The target is 50S ribosomal protein L17 from Candidatus Nasuia deltocephalinicola: MRHYFKFRSFGSSNSYRKSLFINLCNCLIKYEFLNIGLLKAKELKIFLEPIITISKNYSNFNFKFLYKKIKNIDTIFKLFKIIGPRYVFKNGGYLKIYKNGFRKGDNSSTCIISFV

The starting antibody Fv, numbered sequentially along each chain, is: VH: QVQLPESGPRLVKPSETLSLTCSVSGESITNTELYWTWIRQHPGKGLEWIGNIYYSGRTYYSPSLKTRLTISIDTSKNQFYLRLNSATAADTAVYYCARGSARYQGGSKFQLAMDVWGQGTTVTVSS VL: DIVMTQSPLSLPVTPGEPASISCRSSQSLVILGGYQLIDWYLQKPGQSPQLLIYLASNRASGVPDRFSGSGSGTYFTLKISRVEAEDVGVYYCMQEDFFIYTFGQGTKVEIK

Here is the predicted structure of the unmutated complex.
């Protein structure tokens, strides 16, 4: 479908995957927790930690920078108005991953990622 | 019900520090979707924003007052405070504390507003 | 600093009449994505201020539908479709530049 030639014509799988990832970022900022796969949670944490650091200080430059990354104005509002000020005295570590540690042989790795 | 009574001396001498307390009742001052605000109103005049504080201790001050102003928070007492150094007669006003709300309302629209206000306390700066 | 200028400063009304208050900002209050960073407050006689309208056009909880806000850019309007006696007081617009706030001078609405 999207792997080599025909499916790149419909919108690349990279473009679709990036759009879904940004939607997860917006949901995490809005709800402040998500129950998702462990790999995706790690990717969200790596992506969002620098963004939260930037959100500690409002400027027109930082607003435009976050807009390029996030695209959702409500999310950027919350980042600057709430999330940034909340963590102003903390340097990194704004998000934590809590693993659901069941091993039943058929269990997949899932976790909760949330704000500290 | 959320209430924000202001308290402190009603008379302050010139050059002294104006100090006020806002006691928050009916909710926690550490609510992560809220911020805490001081506003004043001079006799016969309009409203003037003084500053905001977050439970983390982060503050934002009016540029006109910034050099004399300290806003602080004590989460264990559920209170936040106003200190304005070197008071003058121009600081005579009714002082309000208010709750700022920054949360999703009515679906997905993000609300930013001061939605709960104290009753106000009059402070006179006079010899 | 952003300066907020209200007009008129005094507005005598007769109950049942419409009323309109304007507020002009010294710079645009529209940010990326179309949000307009302006709120409206009412201070009734002897009372603390109360929120009426947030983000230009959204009524706060419990605010009657006779109140509406509109405008764009640097010019904003609060309208009361039919003034009631309980609507007297001083109306303030306020800009919220995320962390720095500025009030207009106020518009005193009073019965003729």
């Amino acid at each position: 479908m999207r792997h080599y030639f025909k499916f790149r014509s419909f919108g690349s799988s990279n473009s679709y995957r990036k759009s879904l990832f940004i939607n997860l970022c917006n949901c995490l900022i809005k709800y402040e927790f998500l129950n998702i796969g462990l790999l995706k949670a790690k990717e969200l944490k790596i992506f969002l930690e620098p963004i939260i650091t930037i959100s500690k200080n409002y400027s027109n430059f930082n607003f435009k920078f976050l807009y390029k990354k996030i695209k959702n104005i409500d999310t950027i509002f919350k980042l600057f108005k709430i999330i940034g000020p909340r963590y102003v005295f903390k340097n990194g570590g704004y998000l934590k991953i809590y693993k659901n540690g069941f091993r039943k042989g058929d269990n997949s790795s899932t976790c909760i990622i949330s704000f500290v | 019900q959320v209430q924000l009574p202001e308290s402190g001396p009603r008379l302050v001498k010139p050059s002294e520090t104006l100090s006020l307390t806002c006691s928050v009742s009916g909710e926690s001052i550490t609510n992560t979707e809220l911020y805490w605000t001081w506003i004043r109103q001079h006799p016969g005049k309009g409203l003037e924003w003084i500053g905001n504080i977050y439970y983390s201790g982060r503050t934002y001050y009016s540029p006109s007052l910034k050099t004399r102003l300290t806003i602080s928070i004590d989460t264990s007492k559920n209170q936040f405070y106003l200190r304005l150094n070197s008071a003058t007669a121009a600081d005579t006003a009714v002082y309000y504390c208010a709750r700022g709300s920054a949360r999703y309302q009515g679906g997905s629209k993000f609300q930013l507003a001061m939605d709960v206000w104290g009753q106000g306390t009059t402070v006179t700066v006079s010899s | 600093d952003i300066v907020m200028t209200q007009s008129p400063l005094s507005l005598p009304v007769t109950p049942g009449e419409p009323a309109s208050i304007s507020c002009r900002s010294s710079q645009s209050l529209v940010i990326l994505g179309g949000y307009q960073l302006i709120d409206w407050y009412l201070q009734k006689p002897g009372q603390s201020p109360q929120l009426l309208i947030y983000l230009a056009s959204n009524r706060a909880s419990g605010v009657p539908d006779r109140f509406s806000g509109s405008g764009s850019g640097t010019y904003f309007t609060l309208k009361i479709s039919r003034v009631e006696a309980e609507d007297v007081g001083v109306y303030y617009c306020m800009q919220e530049d995320f962390f720095i706030y500025t009030f207009g001078q106020g518009t005193k609405v009073e019965i003729k």

All structures and outcomes here are computed predictions, not experimental measurements.

What does heavy Y55→F/Y104→L mean for target engagement?

Prediction: Probably no change, so the starting design remains the baseline. Heavy F55 still rests against target R86, and heavy L104 in CDR-H3 still meets target K30. Neither contact seems to need a tyrosine hydroxyl.

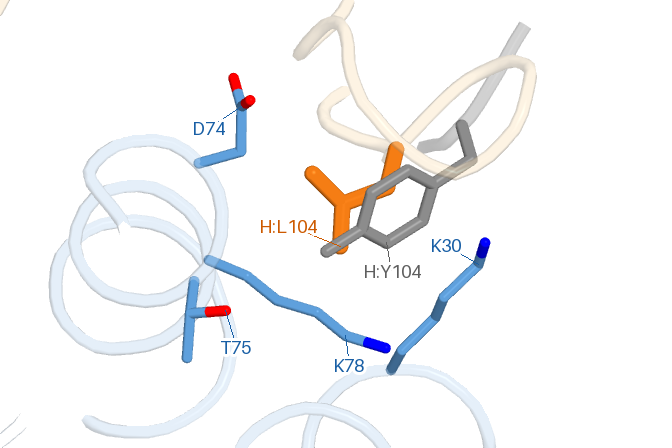
Heavy Y104→L, old side chain gray and new orange, with target K30, D74, T75 and K78 in blue. Dashes in these pictures mark polar contacts in a single prediction; the text goes by what most predictions agree on, which may be fewer bonds.

Imagine a candidate differing from the baseline only by heavy F110→T/light F99→E. How would its affinity compare?

Prediction: Comparable affinity. Heavy 110 loses target F77 and K78, while light 99 leaves target F80 and P85 and only grazes Y58. The contacts do not explain why removing both rings costs so little.

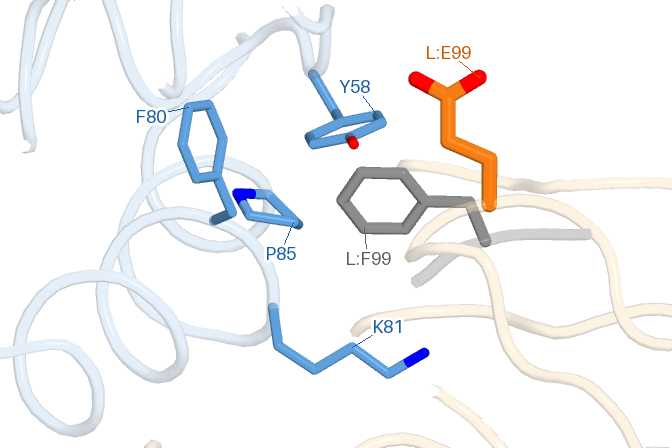
Light F99→E with target Y58, F80, K81 and P85.

Is heavy Y55→F/light L37→A worth making?

Prediction: Not for binding; no change is expected. Heavy F55 again keeps target R86. The short alanine in CDR-L1 no longer reaches target F77, perhaps tolerable because several other side chains surround that ring.

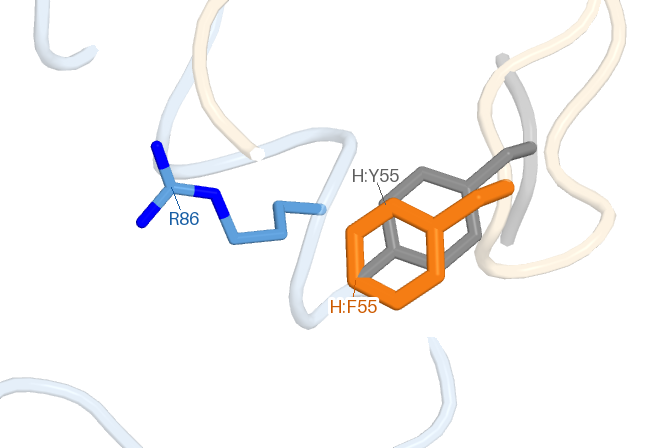
Heavy Y55→F with target R86.

Would light Y35→H/F98→Y help or hurt the binder's grip?

Prediction: It would weaken binding. Light 35 loses its hydrogen bond to target D74 and lies against I73 and F77. Light 98 keeps target Y58 but loses F77, F80 and its backbone hydrogen bond to K81. Either mutation could be responsible.

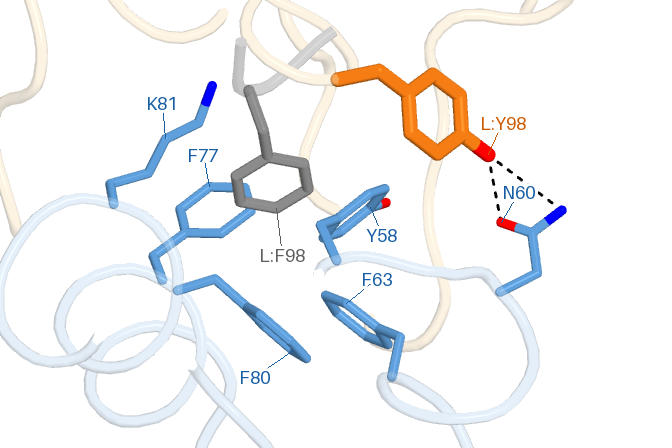
Light F98→Y with target Y58, F77, F80 and K81.

Is the heavy Y54→K/Y60→L candidate a weaker or stronger partner?

Prediction: Weaker, it appears. Both CDR-H2 tyrosines lie against target P85 in the baseline, and heavy Y54 hydrogen-bonds to the backbone of target K81. Lysine may suit this basic neighborhood poorly, but the candidate cannot be placed reliably, so its contacts are unknown.

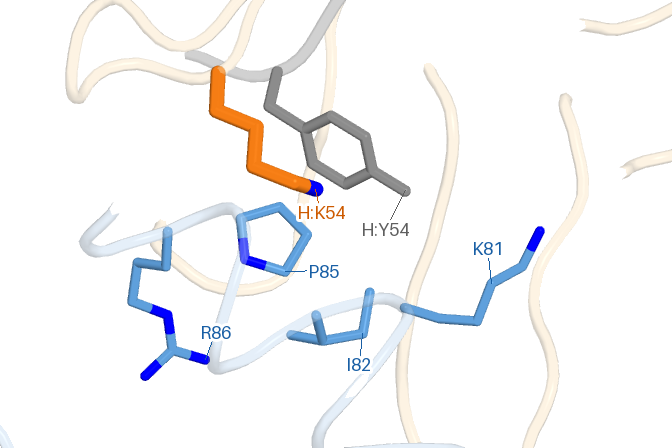
Heavy Y54→K with target K81, I82, P85 and R86.

Might heavy G57→A/light F98→L make this a weaker binder?

Prediction: Not weaker, just equivalent. Heavy 57 still only brushes target F89. Light L98 loses target F80 but retains Y58, F77 and the backbone hydrogen bond to K81, suggesting that a nonaromatic hydrophobe can serve here.

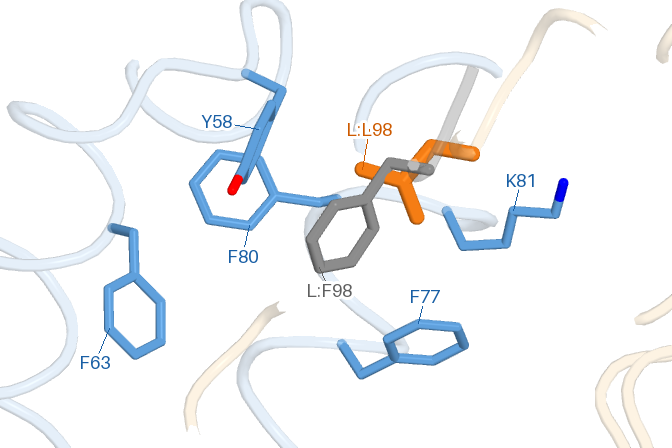
Light F98→L with target Y58, F77, F80 and K81.

What is the consequence of heavy G107→D/L112→F for target engagement?

Prediction: Probably stronger engagement, and this becomes the baseline. In CDR-H3, heavy 107 goes from grazing target K30 to hydrogen-bonding it through the loop's backbone. Heavy F112 keeps target F77 and K81, and heavy F110 gains a backbone hydrogen bond to target D74. An acid near lysine and a broader hydrophobic face could each help.

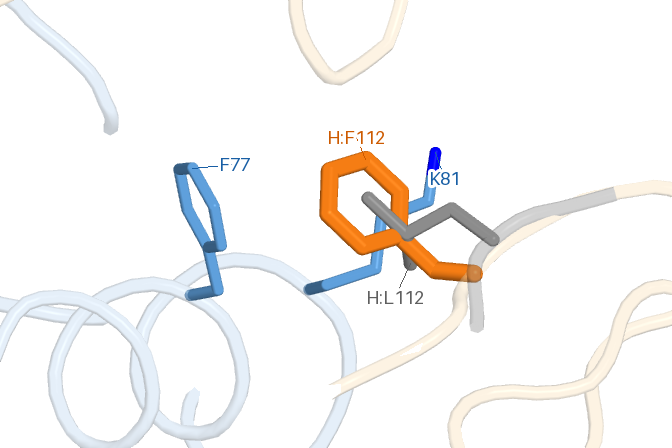
Heavy L112→F with target F77 and K81.

Suppose the baseline takes on heavy T32→R/light L32→H. How would its affinity compare?

Prediction: Higher affinity, and both mutations carry forward. In CDR-H1, heavy R32 keeps threonine's contacts with target R86 and adds a salt bridge to target E32, plus hydrogen bonds to Y87 and the backbones of F115 and V116. That reach plausibly outweighs the like charge of target R86. Light 32 meets target F63, K64 and Y67 as before, though its contribution cannot be separated.

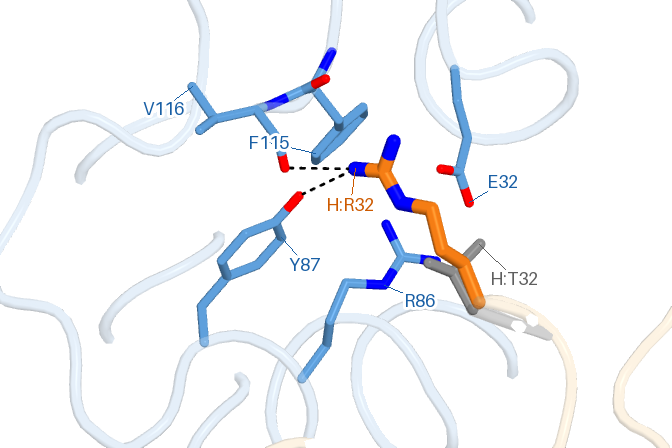
Heavy T32→R with target E32, R86, Y87, F115 and V116.

Would heavy R58→N/A102→P be worthwhile?

Prediction: Probably not; binding is predicted to fall sharply. Heavy 58 shifts from target V88 to P85, and heavy 102 loses target I82. The heavy R32 salt bridge and heavy Y54 hydrogen bond also disappear. Proline may distort CDR-H3, though neither mutation is tested alone.

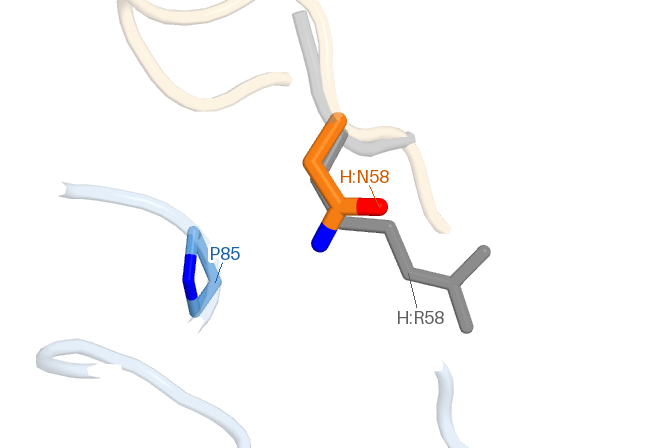
Heavy R58→N with target P85, the old binder laid onto the new pose.

Would heavy G57→V/F110→Q tighten or loosen the binder's grip?

Prediction: It would loosen it greatly. Heavy V57 now presses against target F89, but heavy Q110 keeps only target K78, losing F77 and the backbone hydrogen bond to D74. Since threonine is tolerated at heavy 110 in an earlier candidate, either the ring matters more in this baseline or valine strains CDR-H2, though neither explanation is established.

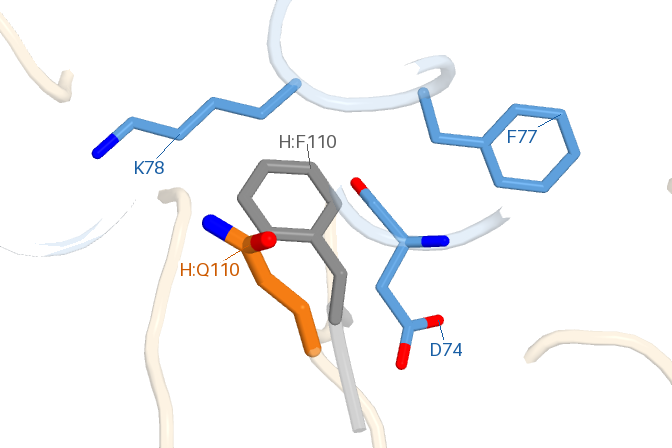
Heavy F110→Q with target D74, F77 and K78.

Does heavy R58→E/light F99→Y make a weaker or stronger partner?

Prediction: Weaker, it seems. Heavy 58 trades target V88 for R86, Y87 and F89. Light 99 exchanges contact with target Y58 and P85 for a hydrogen bond to the K56 backbone. Heavy R32 also swaps hydrogen-bond partners, suggesting a shifted, less favorable fit.

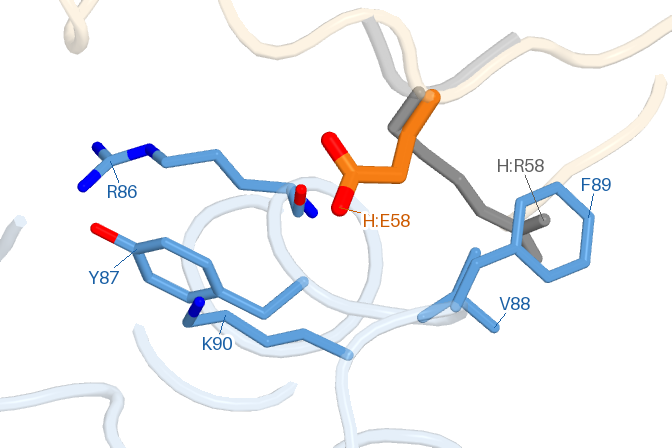
Heavy R58→E with target R86, Y87, V88 and F89, the old binder laid onto the new pose.

Might heavy Y104→F/light E96→D make this a weaker binder?

Prediction: Not weaker; stronger, in fact, and this becomes the baseline. Light E96 in CDR-L3 has no lasting contact, whereas the shorter D96 forms a salt bridge with target K81, perhaps because its charge is better placed. Heavy F104 keeps target K30 and K78 and adds D74. Either mutation may contribute.

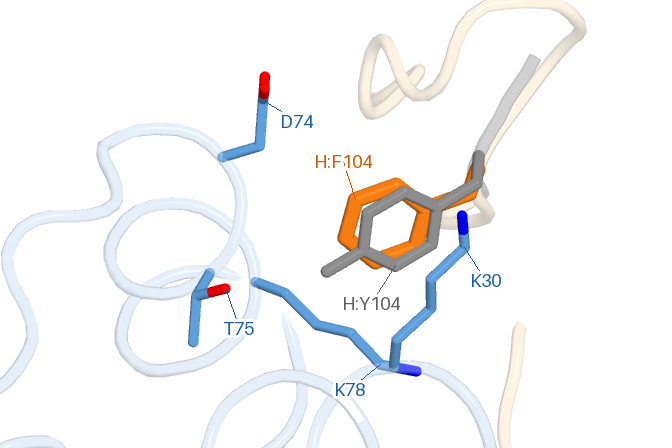
Heavy Y104→F with target K30, D74, T75 and K78.

What would heavy E33→N/A102→V do to target engagement?

Prediction: Probably weaken it. Heavy 33 only skims the target before and after, and heavy V102 meets target I82 as alanine does. These contacts explain little, but losing a negative charge near target K78 and R86, or crowding I82, could be costly.

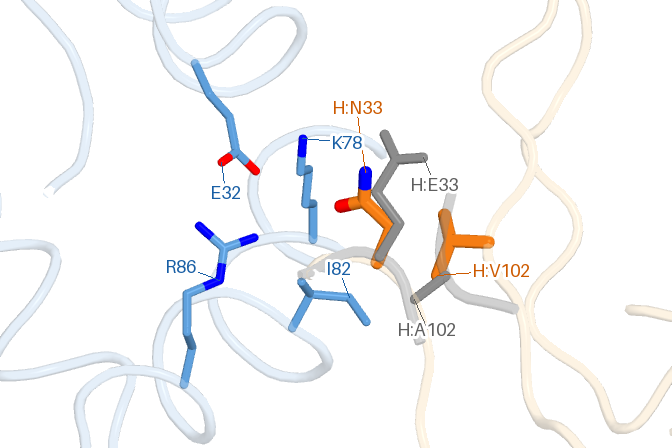
Heavy E33→N/A102→V with target E32, K78, I82 and R86.

Picture the baseline with heavy E33→N/K109→I. How would its affinity compare?

Prediction: Lower affinity. Heavy N33 gains a hydrogen bond to target R86, and heavy 109 still only grazes target D74, so the contacts do not account for the decline. Both candidates carrying heavy N33 fare worse, hinting that glutamate's charge is useful.

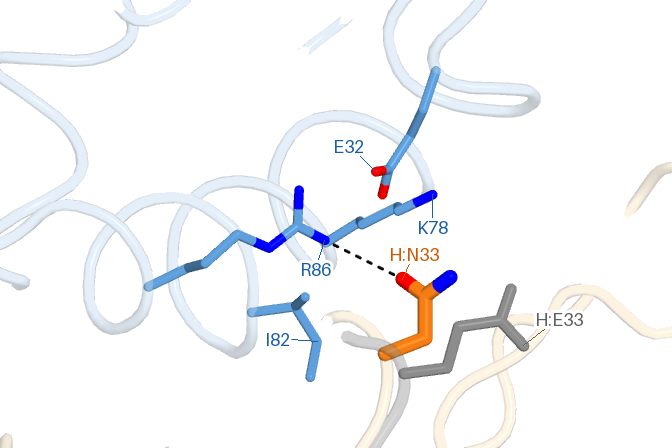
Heavy E33→N with target E32, K78, I82 and R86.

Is heavy A102→V/F112→Y worth it?

Prediction: Probably not; a large drop in binding is expected. Both positions keep their contacts, and heavy Y112 adds target I82. However, heavy Y54, Y55 and F104 lose their packing against target K81, R86 and D74, respectively. Extra bulk around target I82 may displace them, or the new hydroxyl may be awkward to bury.

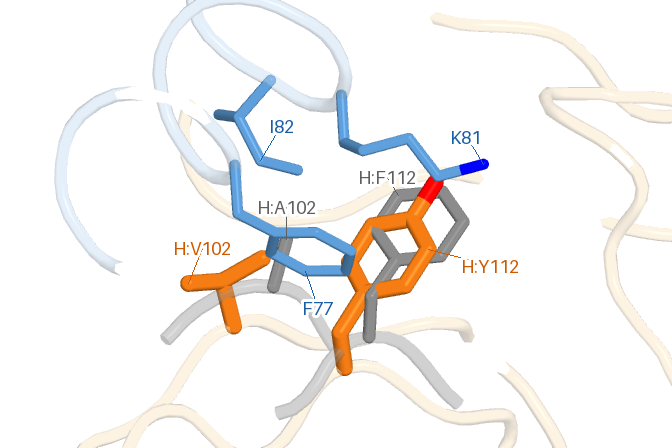
Heavy A102→V/F112→Y with target F77, K81 and I82.

Which candidate comes out best overall?

Prediction: The one carrying heavy T32→R/Y104→F/G107→D/L112→F and light L32→H/E96→D. It is expected to bind far better than the start, and its interface is modelled with confidence.

Its sequence is: VH: QVQLPESGPRLVKPSETLSLTCSVSGESITNRELYWTWIRQHPGKGLEWIGNIYYSGRTYYSPSLKTRLTISIDTSKNQFYLRLNSATAADTAVYYCARGSARFQGDSKFQFAMDVWGQGTTVTVSS VL: DIVMTQSPLSLPVTPGEPASISCRSSQSLVIHGGYQLIDWYLQKPGQSPQLLIYLASNRASGVPDRFSGSGSGTYFTLKISRVEAEDVGVYYCMQDDFFIYTFGQGTKVEIK

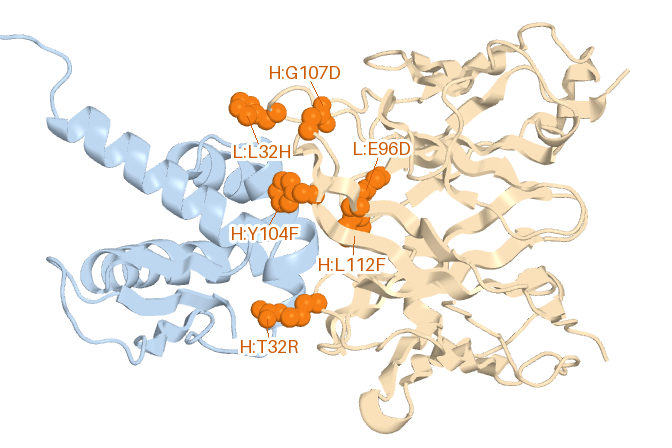
The whole final complex, target pale blue and binder pale orange, with side chains that differ from the start as orange spheres.

What does this target want from a binder?

The predictions favor hydrophobic cover around target F77, K78 and K81, supplied by heavy F104, F110 and F112 and by phenylalanine or leucine at light 98. Tyrosines at heavy 54 and light 35 combine packing with hydrogen bonds to the target K81 backbone and D74. They also favor well-placed charges: arginine at heavy 32 reaching target E32, aspartate at light 96 pairing with target K81, and aspartate at heavy 107 near target K30. Every mutation comes in a pair, so these individual roles are inferred.

The predictions lean toward keeping heavy A102 and G57 small, heavy E33 acidic and heavy R58 in place. They disfavor candidates with lysine at heavy 54, glutamine at heavy 110, or an added hydroxyl at heavy 112 or light 98, and suggest avoiding new contacts that come at the expense of established ones.